# Side-chain choices in a minibinder against GreA

The target was transcription elongation factor GreA from Actinomycetota.

Target sequence: MEPSHLSTAASDRLKEELEERSGPRRLMITERIEIARELGDLKENADYHAAKDEQGLNEARVRQIKAILLDAVIVDSATGDVAGPGTIVELRYAGSDETTKYLLGSIEERNDELDVLSTSSPLGLALNGKGPGETVEYRTPAKKTLTVEIISVSSAG

Starting binder: MRRLSEEELRRLYRRLRAYVEGVTDEPAPPGLEVRITPEENDAISALFRRKLGPEGRPLIPAEEPPTFPASSPEEKEEVLELLRQAREAQ

Computed backbone of the complex, before any changes:
Amino acid sequence: MEPSHLSTAASDRLKEELEERSGPRRLMITERIEIARELGDLKENADYHAAKDEQGLNEARVRQIKAILLDAVIVDSATGDVAGPGTIVELRYAGSDETTKYLLGSIEERNDELDVLSTSSPLGLALNGKGPGETVEYRTPAKKTLTVEIISVSSAG
Amino acid sequence: MRRLSEEELRRLYRRLRAYVEGVTDEPAPPGLEVRITPEENDAISALFRRKLGPEGRPLIPAEEPPTFPASSPEEKEEVLELLRQAREAQ
């Protein structure tokens, strides 16, 4: 299994999530379970079952975050001069006027605003260490060689 | 299997484009791979352009059929439905 490469920001967000889920959220869920049991009617225990389901999901996420952080390689890419983990890259494919923005990182850095470009993907490996104005070639899974120009690089935060 | 919503089409488009352009590199869980023939790739590209407009760039033509690594049984079913809808639109 490859280690996850995380930006400092993504690592901090995971640590904060872990703390919240392992502390106040766990306690709240446990309290909901106890309240449902104390109300006493097992025949109408939808709240109990929902709380147990939520408990299972919470604990699974806790384990997932711990595993990610245990294996993670933290990359501090606070500046936006060079493409690397934790940067937002704007690319233009050769032959196109359109640009595309990606957040360079792992799936754990995904958000609703930007698609993630995997650092271990063919394009991610080609972009690492490159800056604006540079052109890179890479080979796709469909066995095509594509050329992209880096238009801009910025920090994801 | 229900027809795909516009939201589902946009999600699948982004997922497929990312794969064919080499943006992702995750292998499929066993049994979740979907072969997409060159003819199906063209049909999907036409469907995306029609439904999504200019945002729906044609997928990169494949010289060898790509095997899309669906991430879940649900995504696999969505891709299979996409293929069906694309063939019907031909």
């Amino acid at each position: 299994m490859e280690p996850s490469h995380l930006s400092t920001a993504a690592s901090d967000r995971l640590k904060e999530e872990l703390e919240e889920r392992s502390g106040p959220r766990r306690l709240m869920i446990t309290e909901r379970i106890e309240i449902a049991r104390e109300l006493g009617d097992l025949k109408e225990n939808a709240d109990y079952h929902a709380a147990k389901d939520e408990q299972g999901l919470n604990e699974a996420r806790v384990r997932q975050i711990k595993a990610i952080l245990l294996d993670a390689v933290i990359v501090d890419s606070a500046t936006g001069d060079v493409a690397g983990p934790g940067t937002i890259v704007e690319l233009r494919y050769a032959g196109s006027d359109e640009t595309t923005k990606y957040l360079l990182g792992s799936i754990e850095e995904r958000n609703d605003e930007l698609d993630v470009l995997s650092t271990s993907s063919p394009l991610g490996l080609a972009l690492n260490g490159k800056g604006p104005g540079e052109t890179v070639e890479y080979r796709t899974p469909a066995k095509k060689t594509l050329t992209v120009e880096i238009i801009s690089v910025s920090s994801a935060g | 299997m229900r027809r795909l919503s516009e939201e589902e089409l946009r999600r699948l488009y982004r997922r497929l484009r990312a794969y064919v352009e080499g943006v992702t590199d995750e292998p499929a869980p066993p049994g979740l791979e979907v072969r997409i023939t060159p003819e199906e790739n063209d049909a999907i590209s036409a469907l995306f352009r029609r439904k999504l407009g200019p945002e729906g760039r044609p997928l990169i033509p494949a010289e060898e059929p790509p095997t899309f690594p669906a991430s879940s049984p649900e995504e696999k079913e969505e891709v299979l439905e996409l293929l069906r809808q694309a063939r019907e639109a031909q």

All structures and binding outcomes here were computed predictions, and none was measured experimentally.

## The first helix and the binding loops

The first candidate, A18L+I60V, ranked better than the start and became the running best. In the binder's first helix, Ala18 had made no consistent contact, whereas the longer Leu18 reached GreA's Tyr102 and Asp115. At loop position 60, valine lay against target Lys144 and Leu146 just as isoleucine had. Elsewhere, binder Arg17 gained a salt bridge to target Asp115, and binder Glu63 and Glu64 gained backbone hydrogen bonds to target Ala142. The leucine's new packing was a plausible cause, but the paired mutations could not be credited separately.

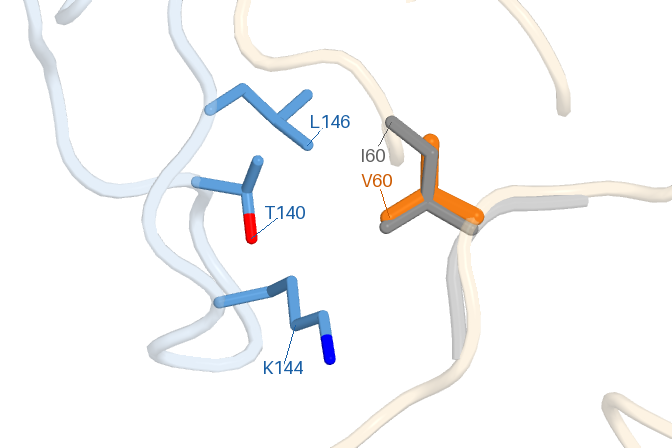
I60V beside target Thr140, Lys144 and Leu146, with the old binder overlaid on the new pose, the old side chain gray, the new one orange and target residues blue. These views use one predicted model apiece and draw its polar contacts as dashes; the text goes by what most predictions agree on, which may be fewer bonds.

V23E produced a large predicted loss. In the loop after the first helix, binder Val23 had rested against GreA's Tyr102 and Leu117 while its backbone hydrogen-bonded to Ser118 and Ser121. The glutamate variant could not be placed reliably, so it offered no contacts to compare. A likely problem was the cost of stripping water from a charged group in a hydrophobic spot.

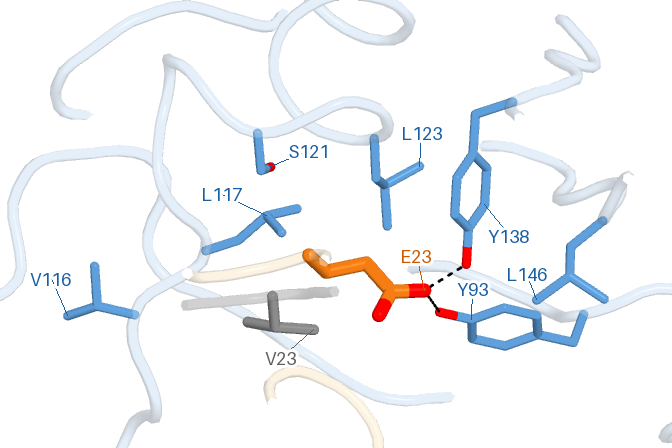
V23E among target residues including Tyr93, Leu117, Ser121 and Leu123.

With V23I, the ranking was essentially unchanged, and valine stayed. Isoleucine kept the packing against target Tyr102 and Leu117 and the same backbone hydrogen bonds. Both residues are hydrophobic and branch close to the backbone, and the site apparently accepted the extra carbon without rewarding it.

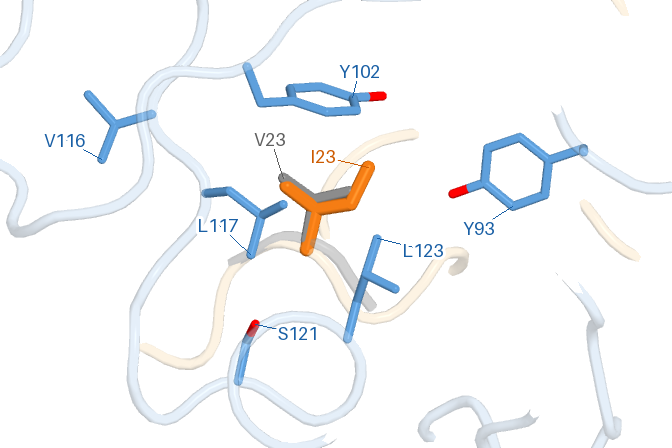
V23I with target Tyr102, Leu117, Ser121 and their neighbours.

Back on the helix, L18V ranked worse than the running best. Valine still touched GreA's Tyr102 and Asp115, and binder Glu21 gained a hydrogen bond to target Tyr93. However, binder Arg17 and Arg57 lost their salt bridges to target Asp115 and Glu98, and binder Tyr19 came away from target Pro141. The shorter side chain may have reached its partners only at the expense of these other contacts.

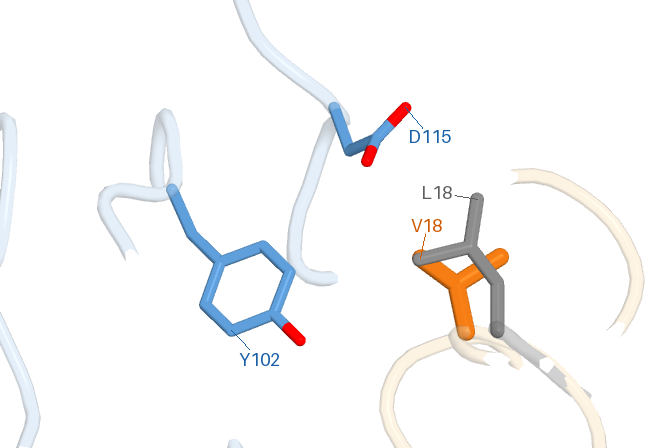
L18V next to target Tyr102 and Asp115.

The predicted effect of A62Q was neutral, and it was not kept. Alanine at this loop position had only grazed GreA's Ala142, while glutamine packed against it. Binder Glu21 gained a hydrogen bond to target Tyr93, but binder Glu63 and Glu64 lost their backbone bonds to target Ala142, so the changes may have cancelled out.

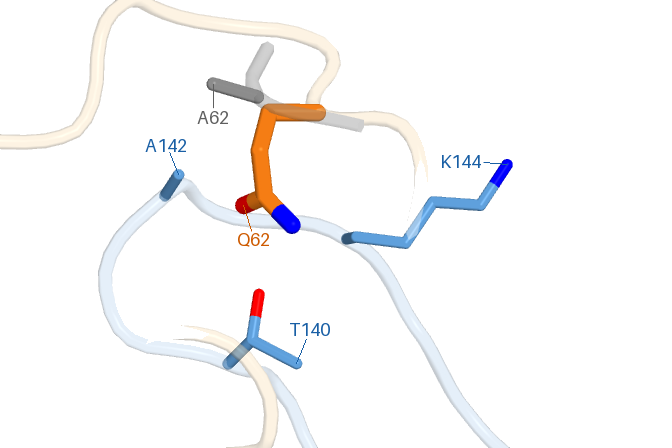
A62Q near target Thr140, Ala142 and Lys144.

For V23Y, the predicted effect was negative. Tyrosine retained valine's contact with GreA's Leu117 and the backbone bond to Ser118, but left Tyr102 for Leu123 and Tyr138, hydrogen-bonding to the latter. The binder shifted, bringing its Glu26 to target Ser106 and Ile107 while its Arg17, Tyr19 and Glu21 lost contacts with target Asp115, Pro141 and Tyr138, respectively. The ring was probably too large for the space that held valine or isoleucine.

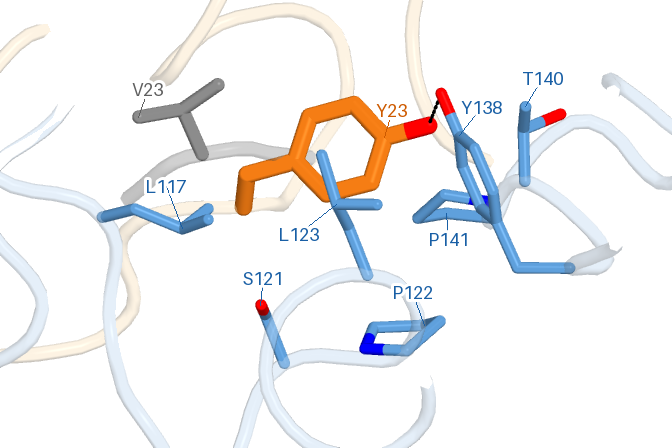
V23Y among target residues including Leu117, Leu123 and Tyr138.

## Around GreA's Lys143 and Leu117

E63I gave a predicted gain and joined the running best. In the binder's loop, Glu63 had packed against target Lys144 and formed a salt bridge with it. Isoleucine gave up that charge pair, kept the backbone bond to target Ala142, and lay against both Lys143 and Lys144. Lysine carries a long hydrocarbon stem beneath its charge, and covering those stems may have been worth more than a salt bridge competing with water.

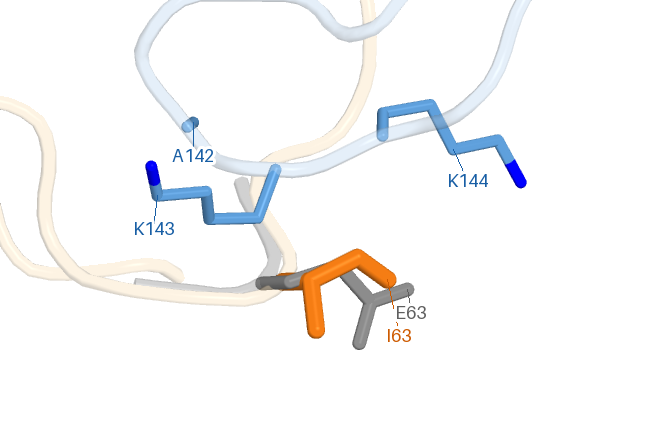
E63I beside target Ala142, Lys143 and Lys144.

V23E, now made in the design carrying Ile63, ranked far worse. Valine had still been seated against target Tyr102 and Leu117, and with glutamate there was again no dependable model of the complex. The improvement in the other loop evidently could not offset a charge here.

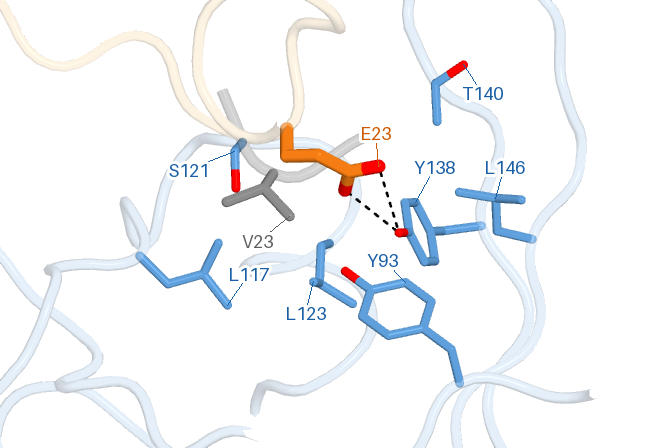
V23E with target Tyr93, Leu117, Leu123, Tyr138 and nearby residues.

A large predicted loss followed from L18R. Where leucine had packed against both Tyr102 and Asp115 of GreA, arginine kept only Asp115, adding a salt bridge to it and a hydrogen bond to the backbone of target Val116. These polar contacts looked attractive, but apparently did not replace a hydrophobic side chain against the aromatic ring. Together with the valine result, this suggested that position 18 needed both nonpolar character and leucine's reach.

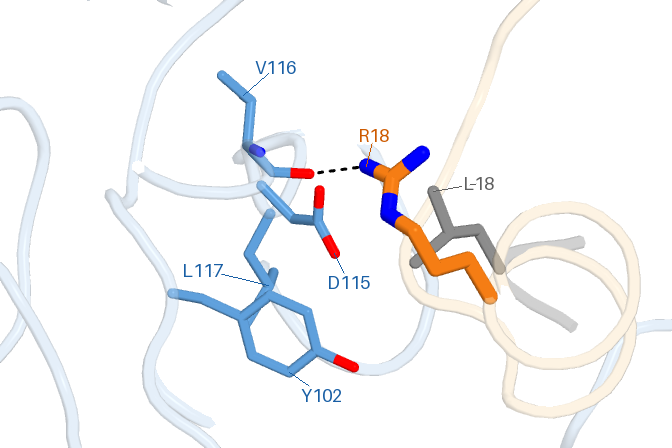
L18R alongside target Tyr102, Asp115, Val116 and Leu117.

The candidate T24I+V60D had a strongly negative predicted effect. Binder Thr24 had only brushed GreA's Val116, Ser118, Ser121 and Pro122, while binder Val60 had leaned on target Lys144 and Leu146. No trustworthy pose emerged with both loops mutated. Aspartate might have suited the leucine's surface poorly, or isoleucine might have disturbed the loop beside binder Val23, but neither mutation was tested alone.

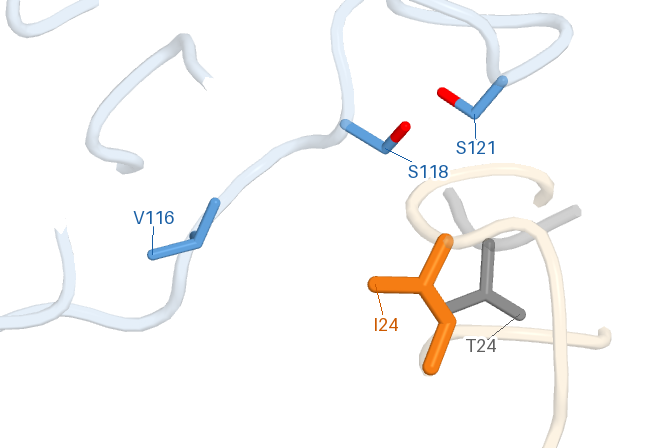
T24I near target Val116, Ser118 and Ser121.

I63A ranked worse than the running best. Alanine preserved the backbone hydrogen bond to GreA's Ala142 but no longer reached Lys143 or Lys144. This supported the idea that isoleucine had helped through its own packing, beyond simply removing the glutamate's charge.

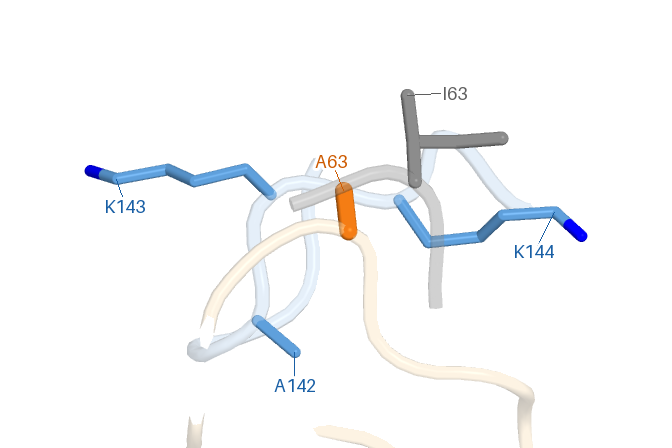
I63A with target Ala142, Lys143 and Lys144.

## The binder loops around Asp25 and Pro61

D25L came out as a predicted loss. The binder's loop aspartate had hydrogen-bonded to GreA's Ser118 and Ser120 and packed against Ser120 and Ser121. Leucine, whose side chain cannot hydrogen-bond, kept only the packing with Ser120. The pose moved, bringing binder Pro29 to target Gln64 and binder Ser71 to target Gln64 and Ile107. Meanwhile, binder Arg17, Glu21 and Val60 lost contacts with target Asp115, Tyr102 and Lys144, respectively. A purely hydrophobic residue seemed a poor match for this hydroxyl-rich patch.

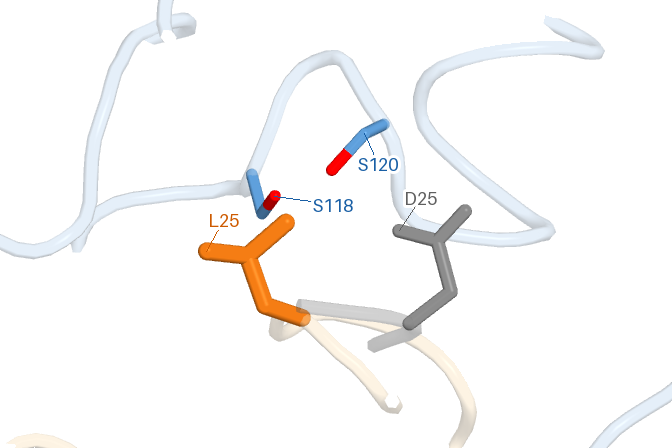
D25L beside target Ser118 and Ser120, with the old binder superimposed on the new pose.

G22W+P61E ranked far worse. Just after the first helix, binder Gly22 had made backbone hydrogen bonds to target Ser121 and Leu123, while binder Pro61 had scarcely met target Lys144. The variant's placement on GreA was too uncertain to interpret. Tryptophan could have blocked the close approach that glycine allows, and losing proline could have loosened the other loop, but their shares of the loss were unknown.

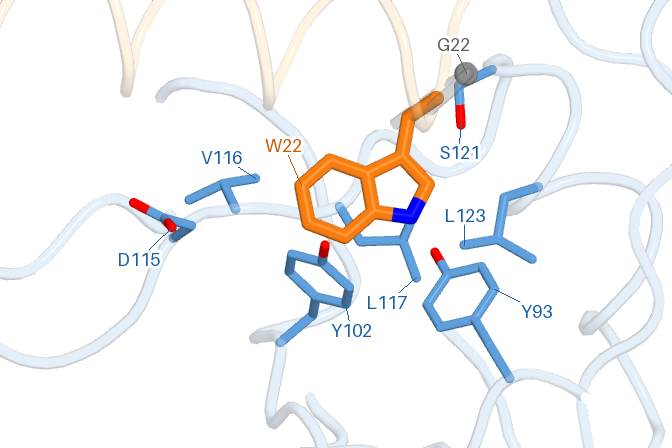
G22W overlaid on the earlier design's pose, among target residues including Tyr102, Leu117, Ser121 and Leu123.

The single mutation P61W led to a large predicted loss. Proline's glancing contact with GreA's Lys144 gave way to a tryptophan with no stable partner on the target. The binder shifted, and its Arg17, Tyr19 and Glu21 lost their respective contacts with target Asp115, Pro141 and Tyr102. Proline restricts the backbone, so its value may have lain in shaping the loop, although tryptophan's bulk could also have been responsible.

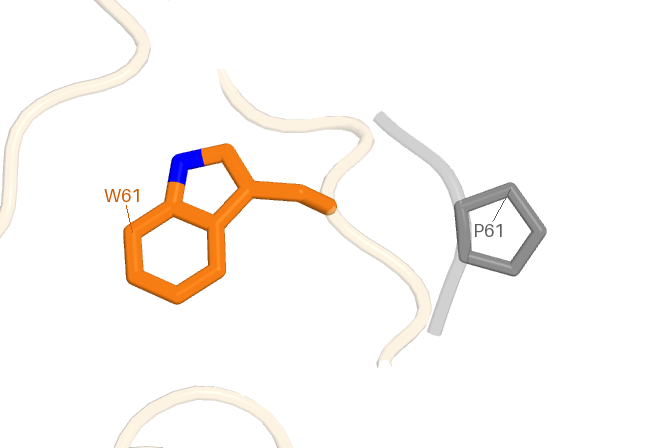
P61W with the old binder overlaid on the new pose and no target residue near enough to draw.

D25Y ranked about level with the running best and was not carried forward. Tyrosine hydrogen-bonded to GreA's Ser118 and Ser120 through its backbone and, like aspartate, packed against Ser121. In a shifted pose, binder Glu26 and Ser71 gained contacts with target Ile107, and Ser71 also bonded to target Gln64. Binder Arg17 lost its bridge to target Asp115, and binder Leu18 and Glu21 lost contacts with target Tyr102. The new arrangement appeared to be an even trade.

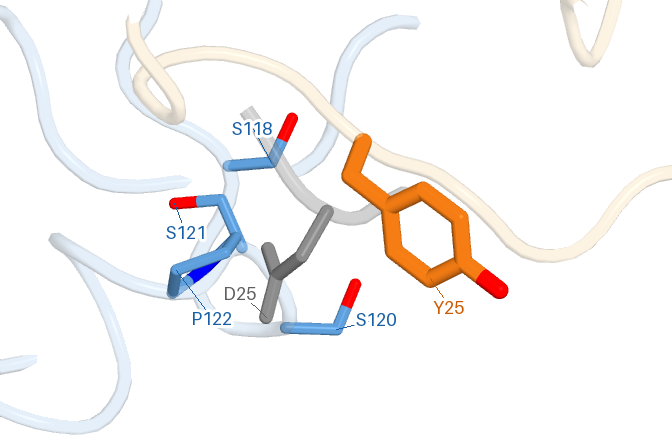
D25Y near target Ser118, Ser120, Ser121 and Pro122, with the old binder placed on the new pose.

## GreA's Ala142 and the serine patch

The predicted effect of P66Y was strongly positive, and this candidate became the running best. Position 66 lay in the binder's second strand, where proline and tyrosine both packed against target Ala142, so the contacts did not explain the gain. Tyrosine may have offered a broader surface, or suited the strand better, since proline lacks a backbone NH and often fits strands poorly.

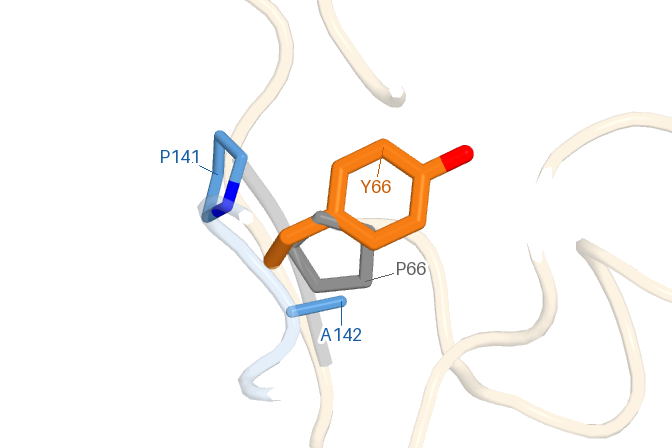
P66Y beside target Pro141 and Ala142, with the old binder superimposed on the new pose.

D25S brought neither a predicted gain nor a loss, so aspartate remained. Serine kept the packing against GreA's Ser121 but lacked aspartate's hydrogen bonds to Ser118, Ser120 and the Ser121 backbone. Binder Glu21 gained packing with target Tyr93, while binder Leu18 lost it with target Tyr102. Those hydrogen bonds therefore seemed dispensable. Aspartate, tyrosine and serine all carry a polar group, which may be what set them apart from leucine.

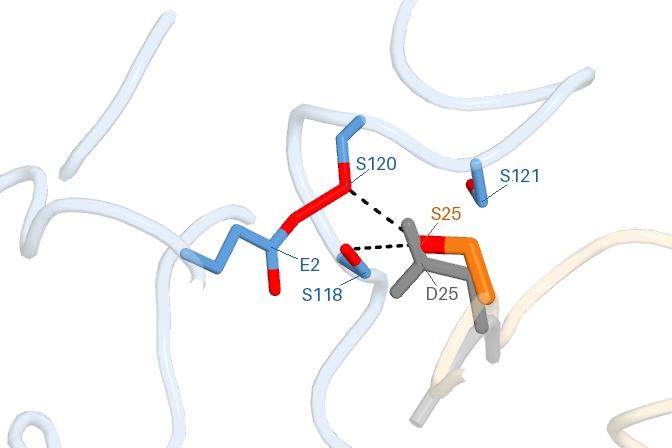
D25S with target Glu2, Ser118, Ser120 and Ser121.

## The interface as a whole

The best design carried A18L+I60V+E63I+P66Y. It ranked far better than the start, and its interface was predicted with confidence.

Final binder: MRRLSEEELRRLYRRLRLYVEGVTDEPAPPGLEVRITPEENDAISALFRRKLGPEGRPLVPAIEPYTFPASSPEEKEEVLELLRQAREAQ

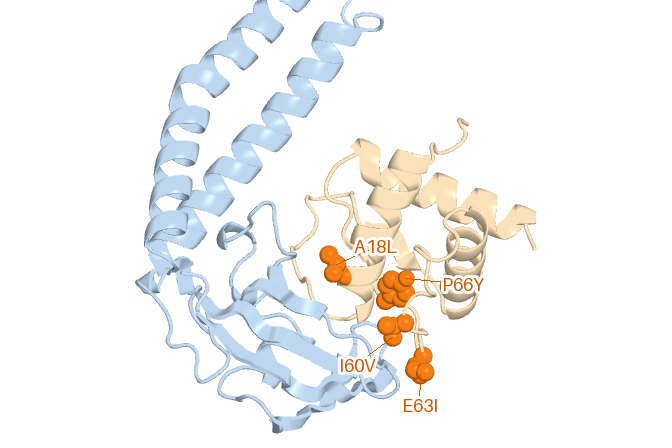
The final complex, with GreA in pale blue, the binder in pale orange and side chains that differ from the start as orange spheres.

Around GreA's Tyr102 and Leu117, the predictions favored hydrophobic side chains of a particular size: leucine at binder position 18 and valine or isoleucine at 23. Alongside them, the backbone of binder Gly22 and Val23 bonded to target Ser118, Ser121 and Leu123, and binder Glu21 bonded to target Tyr93 and Tyr102. Binder position 25, facing the target serines, accepted small and large side chains bearing a polar group.

Along GreA's Ala142 to Leu146, the predictions favored isoleucine at binder position 63 against the target lysines and tyrosine at 66 against the alanine. Binder Val60 supplied further packing, and the backbone at positions 63 and 64 bonded to target Ala142.

The predictions argued against glutamate or tyrosine at binder position 23, arginine or the shorter valine at 18, leucine at 25, alanine at 63 and tryptophan in place of Pro61. Keeping binder Gly22, Thr24 and a nonpolar residue at 60 also looked prudent, though that evidence came only from paired mutations. At both 18 and 63, a well-fitting hydrophobic side chain ranked above one that made a salt bridge.